# Substitutions in a minibinder against a Spirochaetota histidine kinase

The target is a histidine kinase from a Spirochaetota bacterium, possibly a single domain of it.

Target sequence: MTIADILKHKNHEIYSITNTSKLCDAVVELNKKGVGALLVKTEDGSIAGILTERDILTKACPKTLYSDDLLVSEVMTPREKLIIGTDKDTVSYVMHVMTDKKIRHLPIYDGEKLVGLISIGDVIKTVMDQSEAEVHMLKEHIKNPYGINFS

Starting minibinder, 93 residues: GDDDDDDDEDKKEYKKKIKKYLEKLMDLFDEFDDYEEFDGFDDSFKSMEKQFDKIEAIFENGDLDDDQLEAILELLEKIYLIFQFFFYFFVKP

Modelled complex:
């Protein structure tokens, strides 16, 4: 099972904000969209990084309770520090990476192209959906252990 | 003995491992039963528990061959790994 399998069932828009936006506007966007992470872009559309709720809690909130001047670029995880995956990575490898690096979101690239942003929830759902299919197949095998076509 | 004797030992070994995973998972689900409202993960926890119950029922009610026992063991190992992954992120800040 690979990340490609997760991406088949996750055809959601990746929400974004610019690196020059105010951090408070990013907080509003996270809440409005009901997501835990935003893709951060430059004005020309290039990927600048990712801003997560954890970035805000660990980097911004304790230091700057009421700073209206804090920018997304000052709190985000910049592109050069991003831990990334590919659609060919196994789910098992990705689970290990996410646990070891303590990340809840993983950007997925095909070459230079961003093709997805997966969460720990996406991983869990995909593995559990596969497990349910396997349980169903096991039950059908017990009922019809030979699986024979008589035509 | 040789290969023929090993078939019976394989089935016994699968059942032993399955029972061990059933006990581990049952203890984990009991420990977290009081945490029905996990921050955004309630559906994931209930899904894992539902799958465990189905697998347990198959194991308890079936006269299973070696291939079916191996499939049960693999499913339980998968659920155990996913639960540990869920547990890490639910408990860790």
């Amino acid at each position: 099972m690979t990340i490609a399998d997760i991406l088949k069932h996750k055809n959601h828009e990746i929400y974004s904000i610019t690196n020059t936006s105010k951090l408070c506007d990013a907080v509003v966007e996270l809440n409005k969209k009901g997501v835990g992470a935003l893709l951060v872009k430059t004005e020309d559309g290039s990927i600048a990084g990712i801003l997560t709720e954890r970035d805000i809690l660990t980097k911004a909130c304790p230091k700057t309770l009421y700073s209206d001047d804090l920018l997304v670029s000052e709190v985000m995880t910049p592109r050069e520090k991003l831990i990334i995956g590919t659609d060919k990575d196994t789910v098992s490898y990705v689970m290990h990476v996410m646990t070891d690096k303590k990340i809840r979101h993983l950007p997925i690239y095909d070459g230079e192209k961003l093709v997805g942003l997966i969460s720990i929830g996406d991983v869990i759902k995909t593995v559990m959906d596969q497990s349910e299919a396997e349980v169903h197949m096991l039950k059908e095998h017990i009922k019809n252990p030979y699986g024979i076509n008589f035509s | 003995g040789d290969d023929d004797d090993d078939d019976d030992e394989d089935k016994k070994e699968y059942k032993k491992k399955i029972k061990k995973y059933l006990e581990k998972l049952m203890d984990l689900f009991d420990e977290f039963d009081d945490y029905e409202e996990f921050d955004g993960f309630d559906d994931s926890f209930k899904s894992m528990e539902k799958q465990f119950d189905k697998i347990e029922a198959i194991f308890e009610n079936g006269d299973l061959d070696d291939d079916q026992l191996e499939a049960i063991l693999e499913l339980l190992e998968k659920i155990y790994l996913i639960f540990q992954f869920f547990f890490y992120f639910f408990v860790k800040p």

## The site

The target offers a hydrophobic patch around Met95, Met98, Ile120 and Ile124, bordered by a loop carrying Arg104. From there a helical surface runs past Val127, Met128, Val135 and Leu138 to Ile142, flanked by Glu132 and Glu134. Binder helices 2 and 3 lie along this surface, with the aromatic end of helix 3 over the patch.

All structures and outcomes here are computed, and none has been checked by experiment. Substitutions always refer to the binder, and each variant is built on and compared with the template, the best design so far.

## Y88F + P93Q

Binder Tyr88 rests on target Thr99 and hydrogen-bonds to its backbone, while Pro93 has no lasting contact. The predicted affinity of this variant comes out ahead of the starting design's, and it becomes the template.

Phe88 gives up the hydrogen bond but stays on Thr99, and both new residues reach target Lys102. The hydroxyl thus seems dispensable, although either substitution could supply the gain.

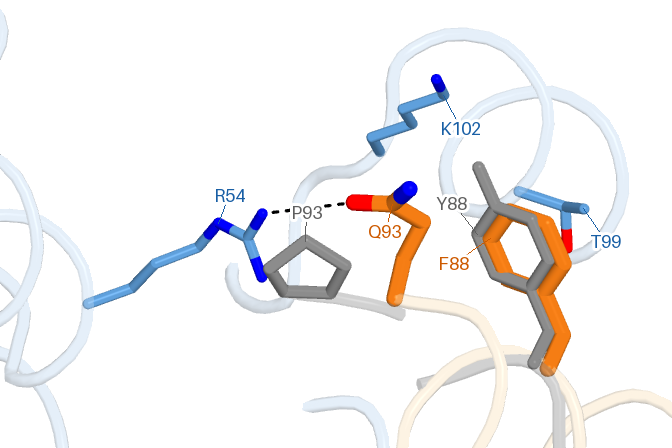
Y88F + P93Q, with old side chains gray, new ones orange, and target Arg54, Thr99 and Lys102 blue. Throughout, dashed lines are the polar contacts of just the one model drawn; a bond that most other predictions lack is treated as absent in the text.

## Y35M + Q51V

Binder Tyr35 lies in a loop outside the interface. Gln51, in helix 2, hydrogen-bonds to target Ser131 and the backbones of Met128 and Glu132. For the binder carrying both changes, association is predicted to be favored over the template, so both are kept.

Val51 sits against target Met128, Ser131 and Glu132, and binder Lys54 regains a salt bridge to Glu132 seen in the starting design. A compact nonpolar group may suit this spot better than an amide. Met35 makes no steady contact, but its contribution cannot be excluded.

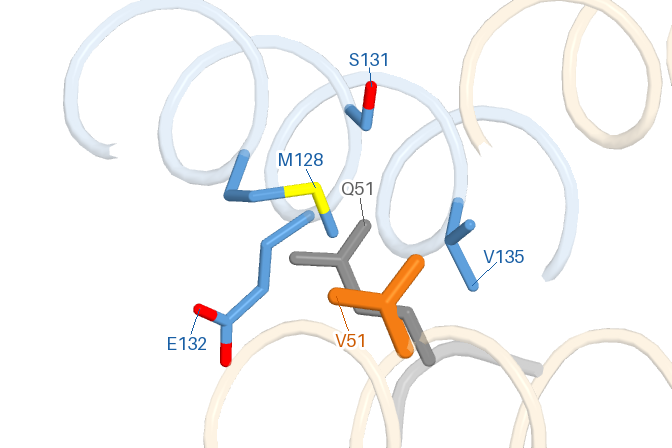
Q51V beside target Met128, Ser131, Glu132 and Val135.

## L64I + I82L

Binder Leu64, in a loop, touches target Ile142, and Ile82, in helix 3, meets target Met95, Ile124 and Val127. In the modelled complex the pair is affinity-neutral, and the template stays.

Ile64 lets go of Ile142, Leu82 trades target Met95 for Met128, and the salt bridge from binder Lys54 disappears. Apparently these contacts are either minor or offset by the new packing.

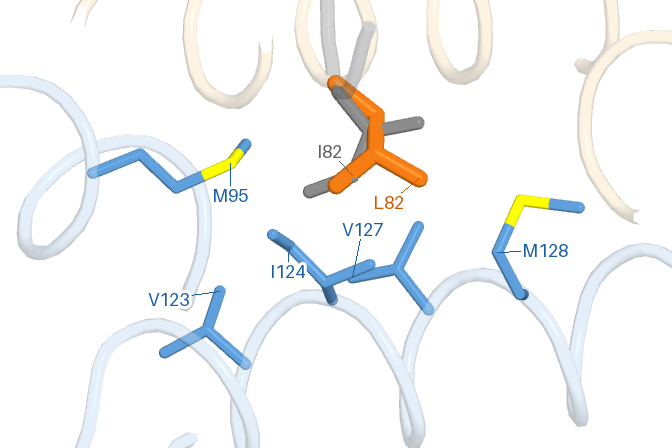
I82L among target Met95, Ile124, Val127 and Met128.

## L81M + F85I

In binder helix 3, Leu81 grazes target Met95, while Phe85 spreads across target Met95, Met98, Ile120, Val123 and Ile124. With these substitutions, binding is expected to be severely compromised.

Ile85 picks up target Thr99 but loses Met98, Val123 and Ile124, and binder positions 81 and 82 both come off Met95. Isoleucine probably cannot fill the space that the ring covers, though L81M may share the blame.

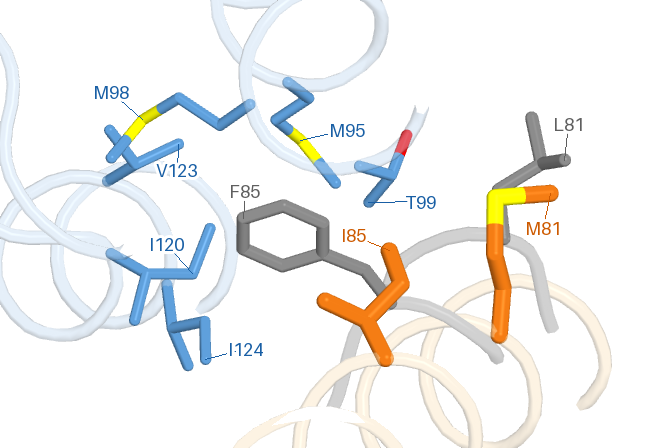
L81M + F85I facing target Met95, Met98, Ile120 and Ile124.

## K78L + F86N + Q93E

Binder Lys78 lies along target Val127 and forms a salt bridge with Glu134. Binder Phe86 covers target Ile124, and the terminal Gln93 brushes target Arg54, Lys102 and Arg104. Set against the template, this variant's computed affinity falls far behind.

Leu78 keeps Val127 but cannot pair with Glu134, Asn86 puts a polar amide against Ile124, and Glu93 finds no stable partner. Binder Leu75 also loses target Val135. The missing charge pair and poorer hydrophobic cover are both plausible costs.

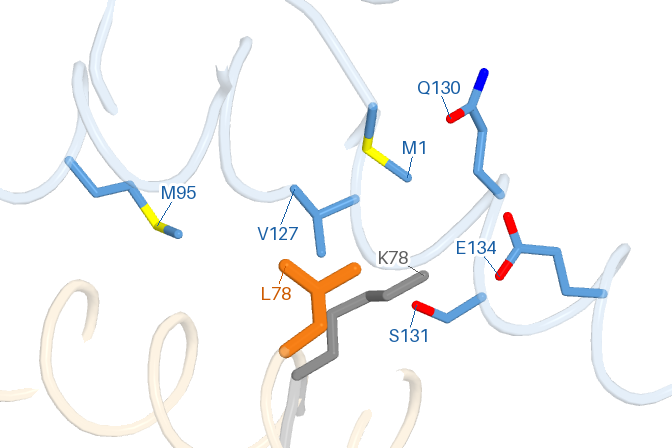
K78L near target Val127, Gln130, Ser131 and Glu134.

## M48V + Q93Y

Binder Met48, in helix 2, leans on target Met128, and Gln93 skims the nearby basic residues. Association of this variant is predicted to be strongly disfavored relative to the template.

Val48 still meets Met128, now joined by binder Ile82, and Tyr93 just reaches target Arg104. These contacts do not explain so large a loss.

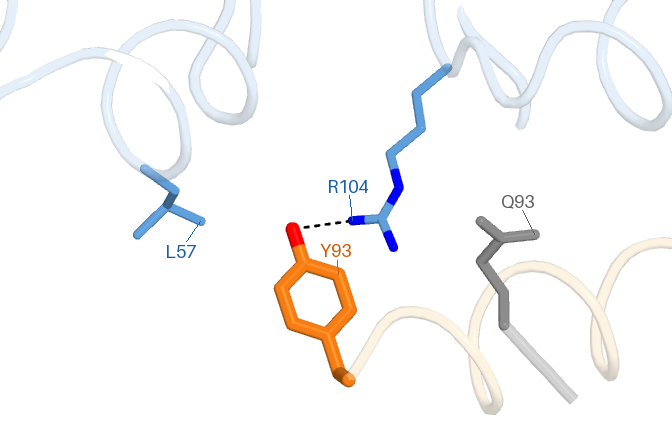
Q93Y near target Leu57 and Arg104, with the old binder laid onto the new pose.

## L81P + F89M

Binder Leu81 lightly touches target Met95. Phe89, late in helix 3, nestles among target Met98, Thr99, Lys102, Ile103, Arg104 and Ile120, with a backbone hydrogen bond to Arg104. The change is modelled as affinity-reducing.

Met89 keeps the hydrogen bond but no longer packs against the target loop, and binder Phe85 slips off target Val123 and Ile124. New contacts from helix 2 evidently do not compensate. Losing the ring may be responsible, as may proline's tendency to distort a helix.

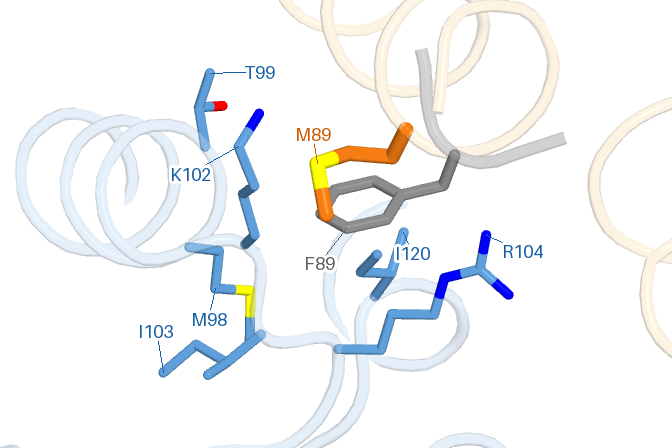
F89M with target Met98, Thr99, Lys102, Ile103, Arg104 and Ile120.

## F41Y + M48I + K78R

In this template, binder loop residue Phe41 has no persistent contact. Met48 touches target Met128, and Lys78 spans target Val127 and Glu134. Making all three substitutions is expected to improve binding, and the variant becomes the template.

Arg78 preserves the packing and salt bridge while adding a hydrogen bond to target Ser131. Ile48 stays on Met128, binder Ile79 joins it, and Tyr41 remains unengaged. Arginine's broad guanidinium group, able to serve several partners, is an attractive explanation, but its effect is not isolated.

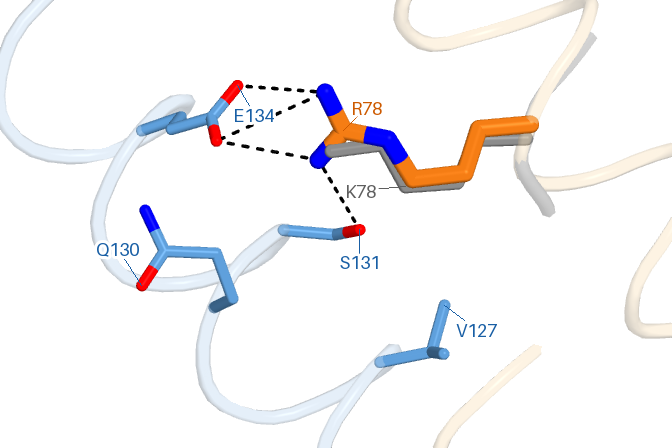
K78R beside target Val127, Gln130, Ser131 and Glu134.

## L75F + I82V

Binder Leu75, in helix 3, fits against target Ser131, Glu134 and Val135, and Ile82 against target Met95, Ile124 and Val127. Predicted affinity comes out far behind the template's.

Both positions keep their partners, and Val82 adds target Met128, yet the pose shifts. Binder Val51 leaves target Met128 and Ser131, and binder Lys50 loses a salt bridge to target Glu132. The bulky ring at 75 may be wedging the helices out of place.

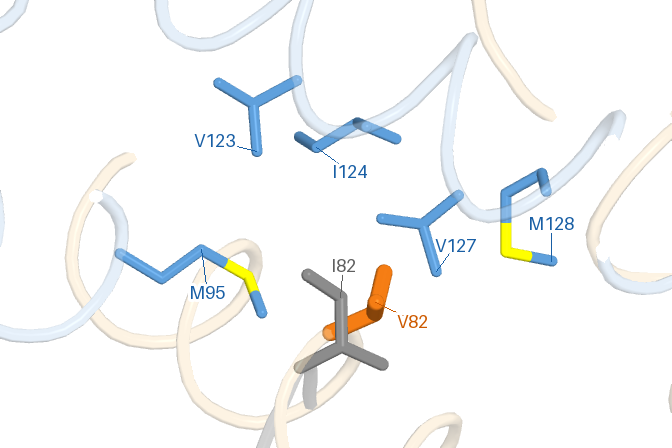
I82V among target Met95, Ile124, Val127 and Met128.

## I48K + V51T + Q93N

Binder Ile48 and Val51 both cover target Met128, while Gln93 grazes target Arg54 and Arg104. For this variant, computed association is heavily disfavored.

No reliable pose emerges, so new contacts cannot be read. Bringing a charge and a hydroxyl to the methionine plausibly spoils its nonpolar surroundings.

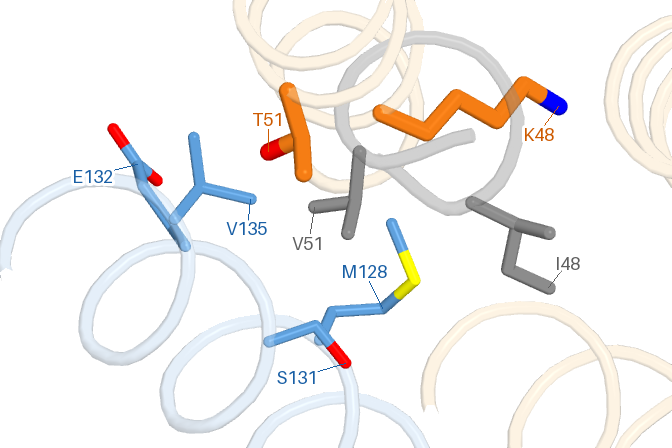
I48K + V51T with target Met128, Ser131, Glu132 and Val135.

## L25F + E74R

Neither binder Leu25, in helix 1, nor Glu74, in helix 3, steadily touches the target. The variant is predicted to be affinity-neutral and is not carried forward.

Phe25 and Arg74 also stay out of the interface, which probably explains why added bulk and a reversed charge make little difference.

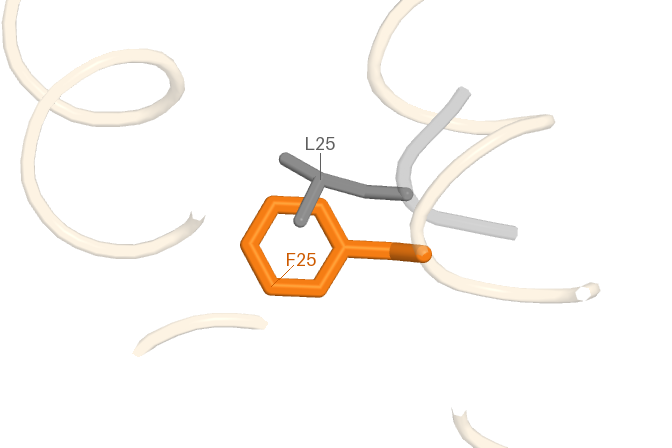
L25F, with no target residue close enough to be drawn.

## D7E + I82T

Binder Asp7, in helix 1, is outside the interface, whereas Ile82 meets target Met95, Ile124 and Val127. Binding is expected to be essentially untouched, and the template stands.

Glu7 makes no lasting contact, and Thr82 exchanges target Val127 for Met128, with some repacking along helix 2. Threonine is branched like isoleucine, which may help it fit despite its hydroxyl.

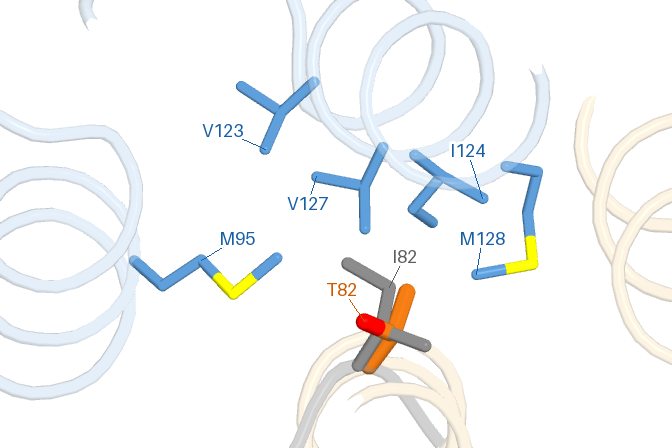
I82T beside target Met95, Ile124, Val127 and Met128.

## L64I + I79N + Q93E

Binder Leu64 touches target Ile142, Ile79 in helix 3 touches target Met128, and Gln93 brushes target Arg54 and Arg104. This variant's modelled affinity trails the template's by a wide margin.

Its pose is too uncertain to interpret. Since L64I is tolerated alongside I82L, suspicion falls on the polar Asn79 facing Met128, or on Q93E, which also appears in an earlier large loss.

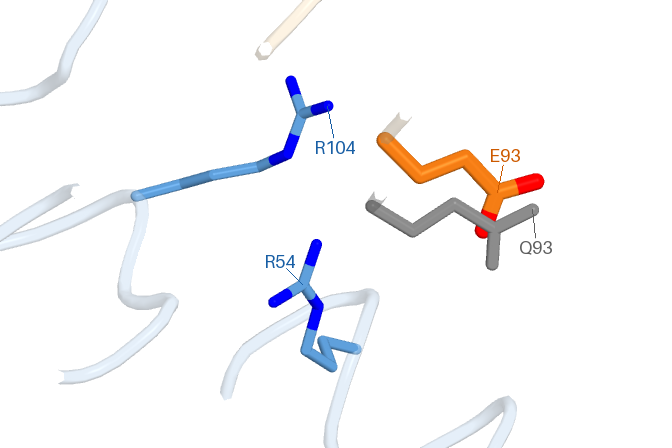
Q93E with target Arg54 and Arg104.

## L75K + R78A + Q93S

Binder Leu75 and Arg78 together engage target Val127, Ser131, Glu134 and Val135, while Gln93 sits at the rim. Association is predicted to be strongly disfavored relative to the template.

Again there is no dependable pose. Alanine cannot reproduce arginine's polar bonds, and lysine puts a charge where leucine packs, so the middle of the interface is probably weakened.

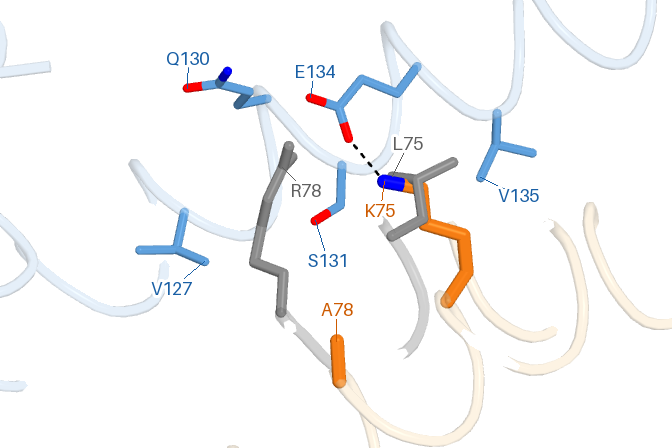
L75K + R78A with target Val127, Ser131, Glu134 and Val135.

## I79V + I82T

Binder Ile79 rests on target Met128, one helical turn from Ile82 on target Met95, Ile124 and Val127. The computed change is affinity-neutral, so the template is retained.

Val79 holds Met128, and Thr82 meets Ile124 and Met128. Elsewhere contacts are traded, with binder Ala71 replacing Ile58 on target Leu138. Position 79 seems to accept a smaller side chain that remains nonpolar.

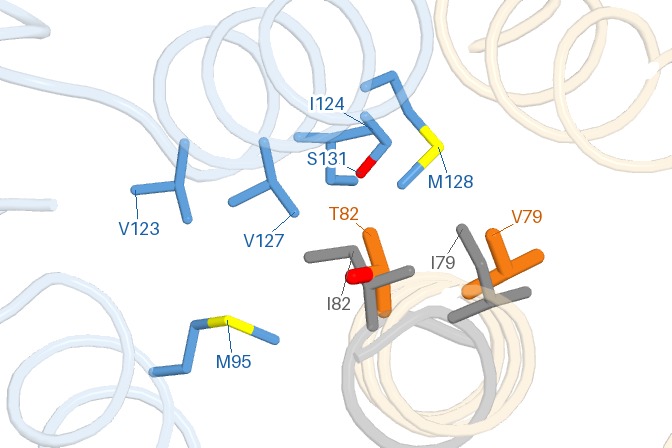
I79V + I82T near target Met95, Ile124, Val127 and Met128.

## L81Y + F89L

Binder Leu81 skims target Met95, and Phe89 links the target's hydrophobic patch to its loop. These substitutions are expected to compromise binding.

Tyr81 remains marginal. Leu89 keeps the backbone hydrogen bond but loses packing with target Lys102, Ile103 and Arg104, and binder Phe88 also leaves Lys102. The resemblance to F89M suggests that the loop favors a ring, although position 81 changes in both variants.

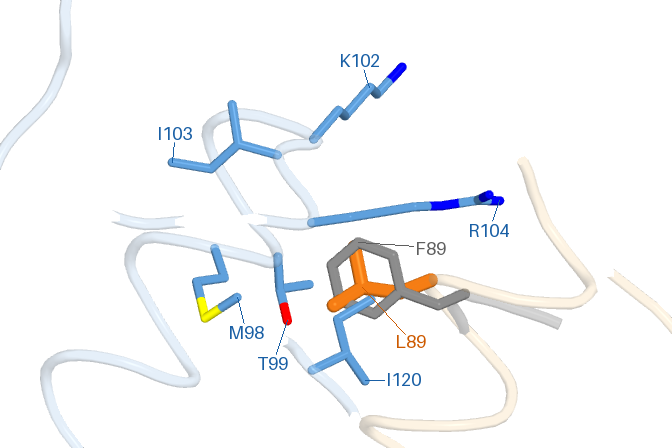
F89L with target Met98, Thr99, Lys102, Ile103, Arg104 and Ile120.

## Q68Y + R78H + L81I

Binder Gln68, early in helix 3, touches target Leu138. Arg78 engages target Val127, Ser131 and Glu134, and Leu81 grazes target Met95. Predicted affinity ends up far behind the template's.

Tyr68 adds packing with target His141 and Ile142 and a hydrogen bond to His141, while Ile81 stays marginal. The shorter, mostly uncharged His78 loses all of arginine's contacts, which probably outweighs the additions at the edge.

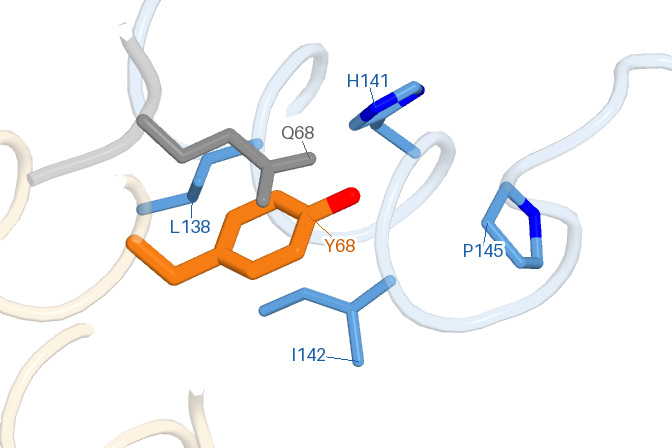
Q68Y beside target Leu138, His141, Ile142 and Pro145.

## Y35M + F41Y + M48I + Q51V + K78R + Y88F + P93Q

The best design overall combines Y88F + P93Q, Y35M + Q51V and F41Y + M48I + K78R. Its interface is modelled with confidence, and its predicted binding is far better than the starting design's.

Final sequence: GDDDDDDDEDKKEYKKKIKKYLEKLMDLFDEFDDMEEFDGYDDSFKSIEKVFDKIEAIFENGDLDDDQLEAILELLERIYLIFQFFFFFFVKQ

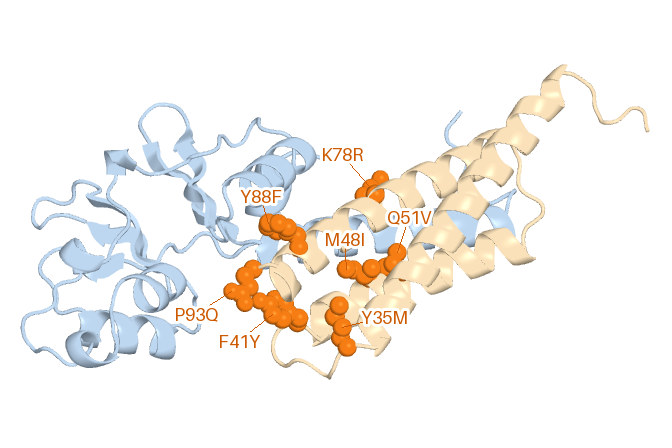
The final complex, with the target pale blue, the binder pale orange, and side chains that differ from the start as orange spheres.

## What this target wants from a binder

The predictions favor phenylalanine at binder positions 85 and 89, covering the target's hydrophobic patch and adjoining loop, supported by Phe86 and Phe88. In the middle they favor leucine at 75 and a long, positive side chain at 78, with arginine reaching both target Ser131 and Glu134. Around target Met128, they favor nonpolar binder residues: Ile48, Val51, and isoleucine or valine at 79. Binder Lys50 and Lys54 complement target Glu132, while position 82 tolerates leucine or threonine.

The predictions argue against removing the rings at 85 and 89, adding bulk or charge at 75, shortening 78, or placing polar groups at 48, 51, 79 and 86. Every variant replacing binder Leu81 or Gln93 also fares worse, so their light contacts do not prove them free to change. Because substitutions always come in groups, each of these preferences remains an inference.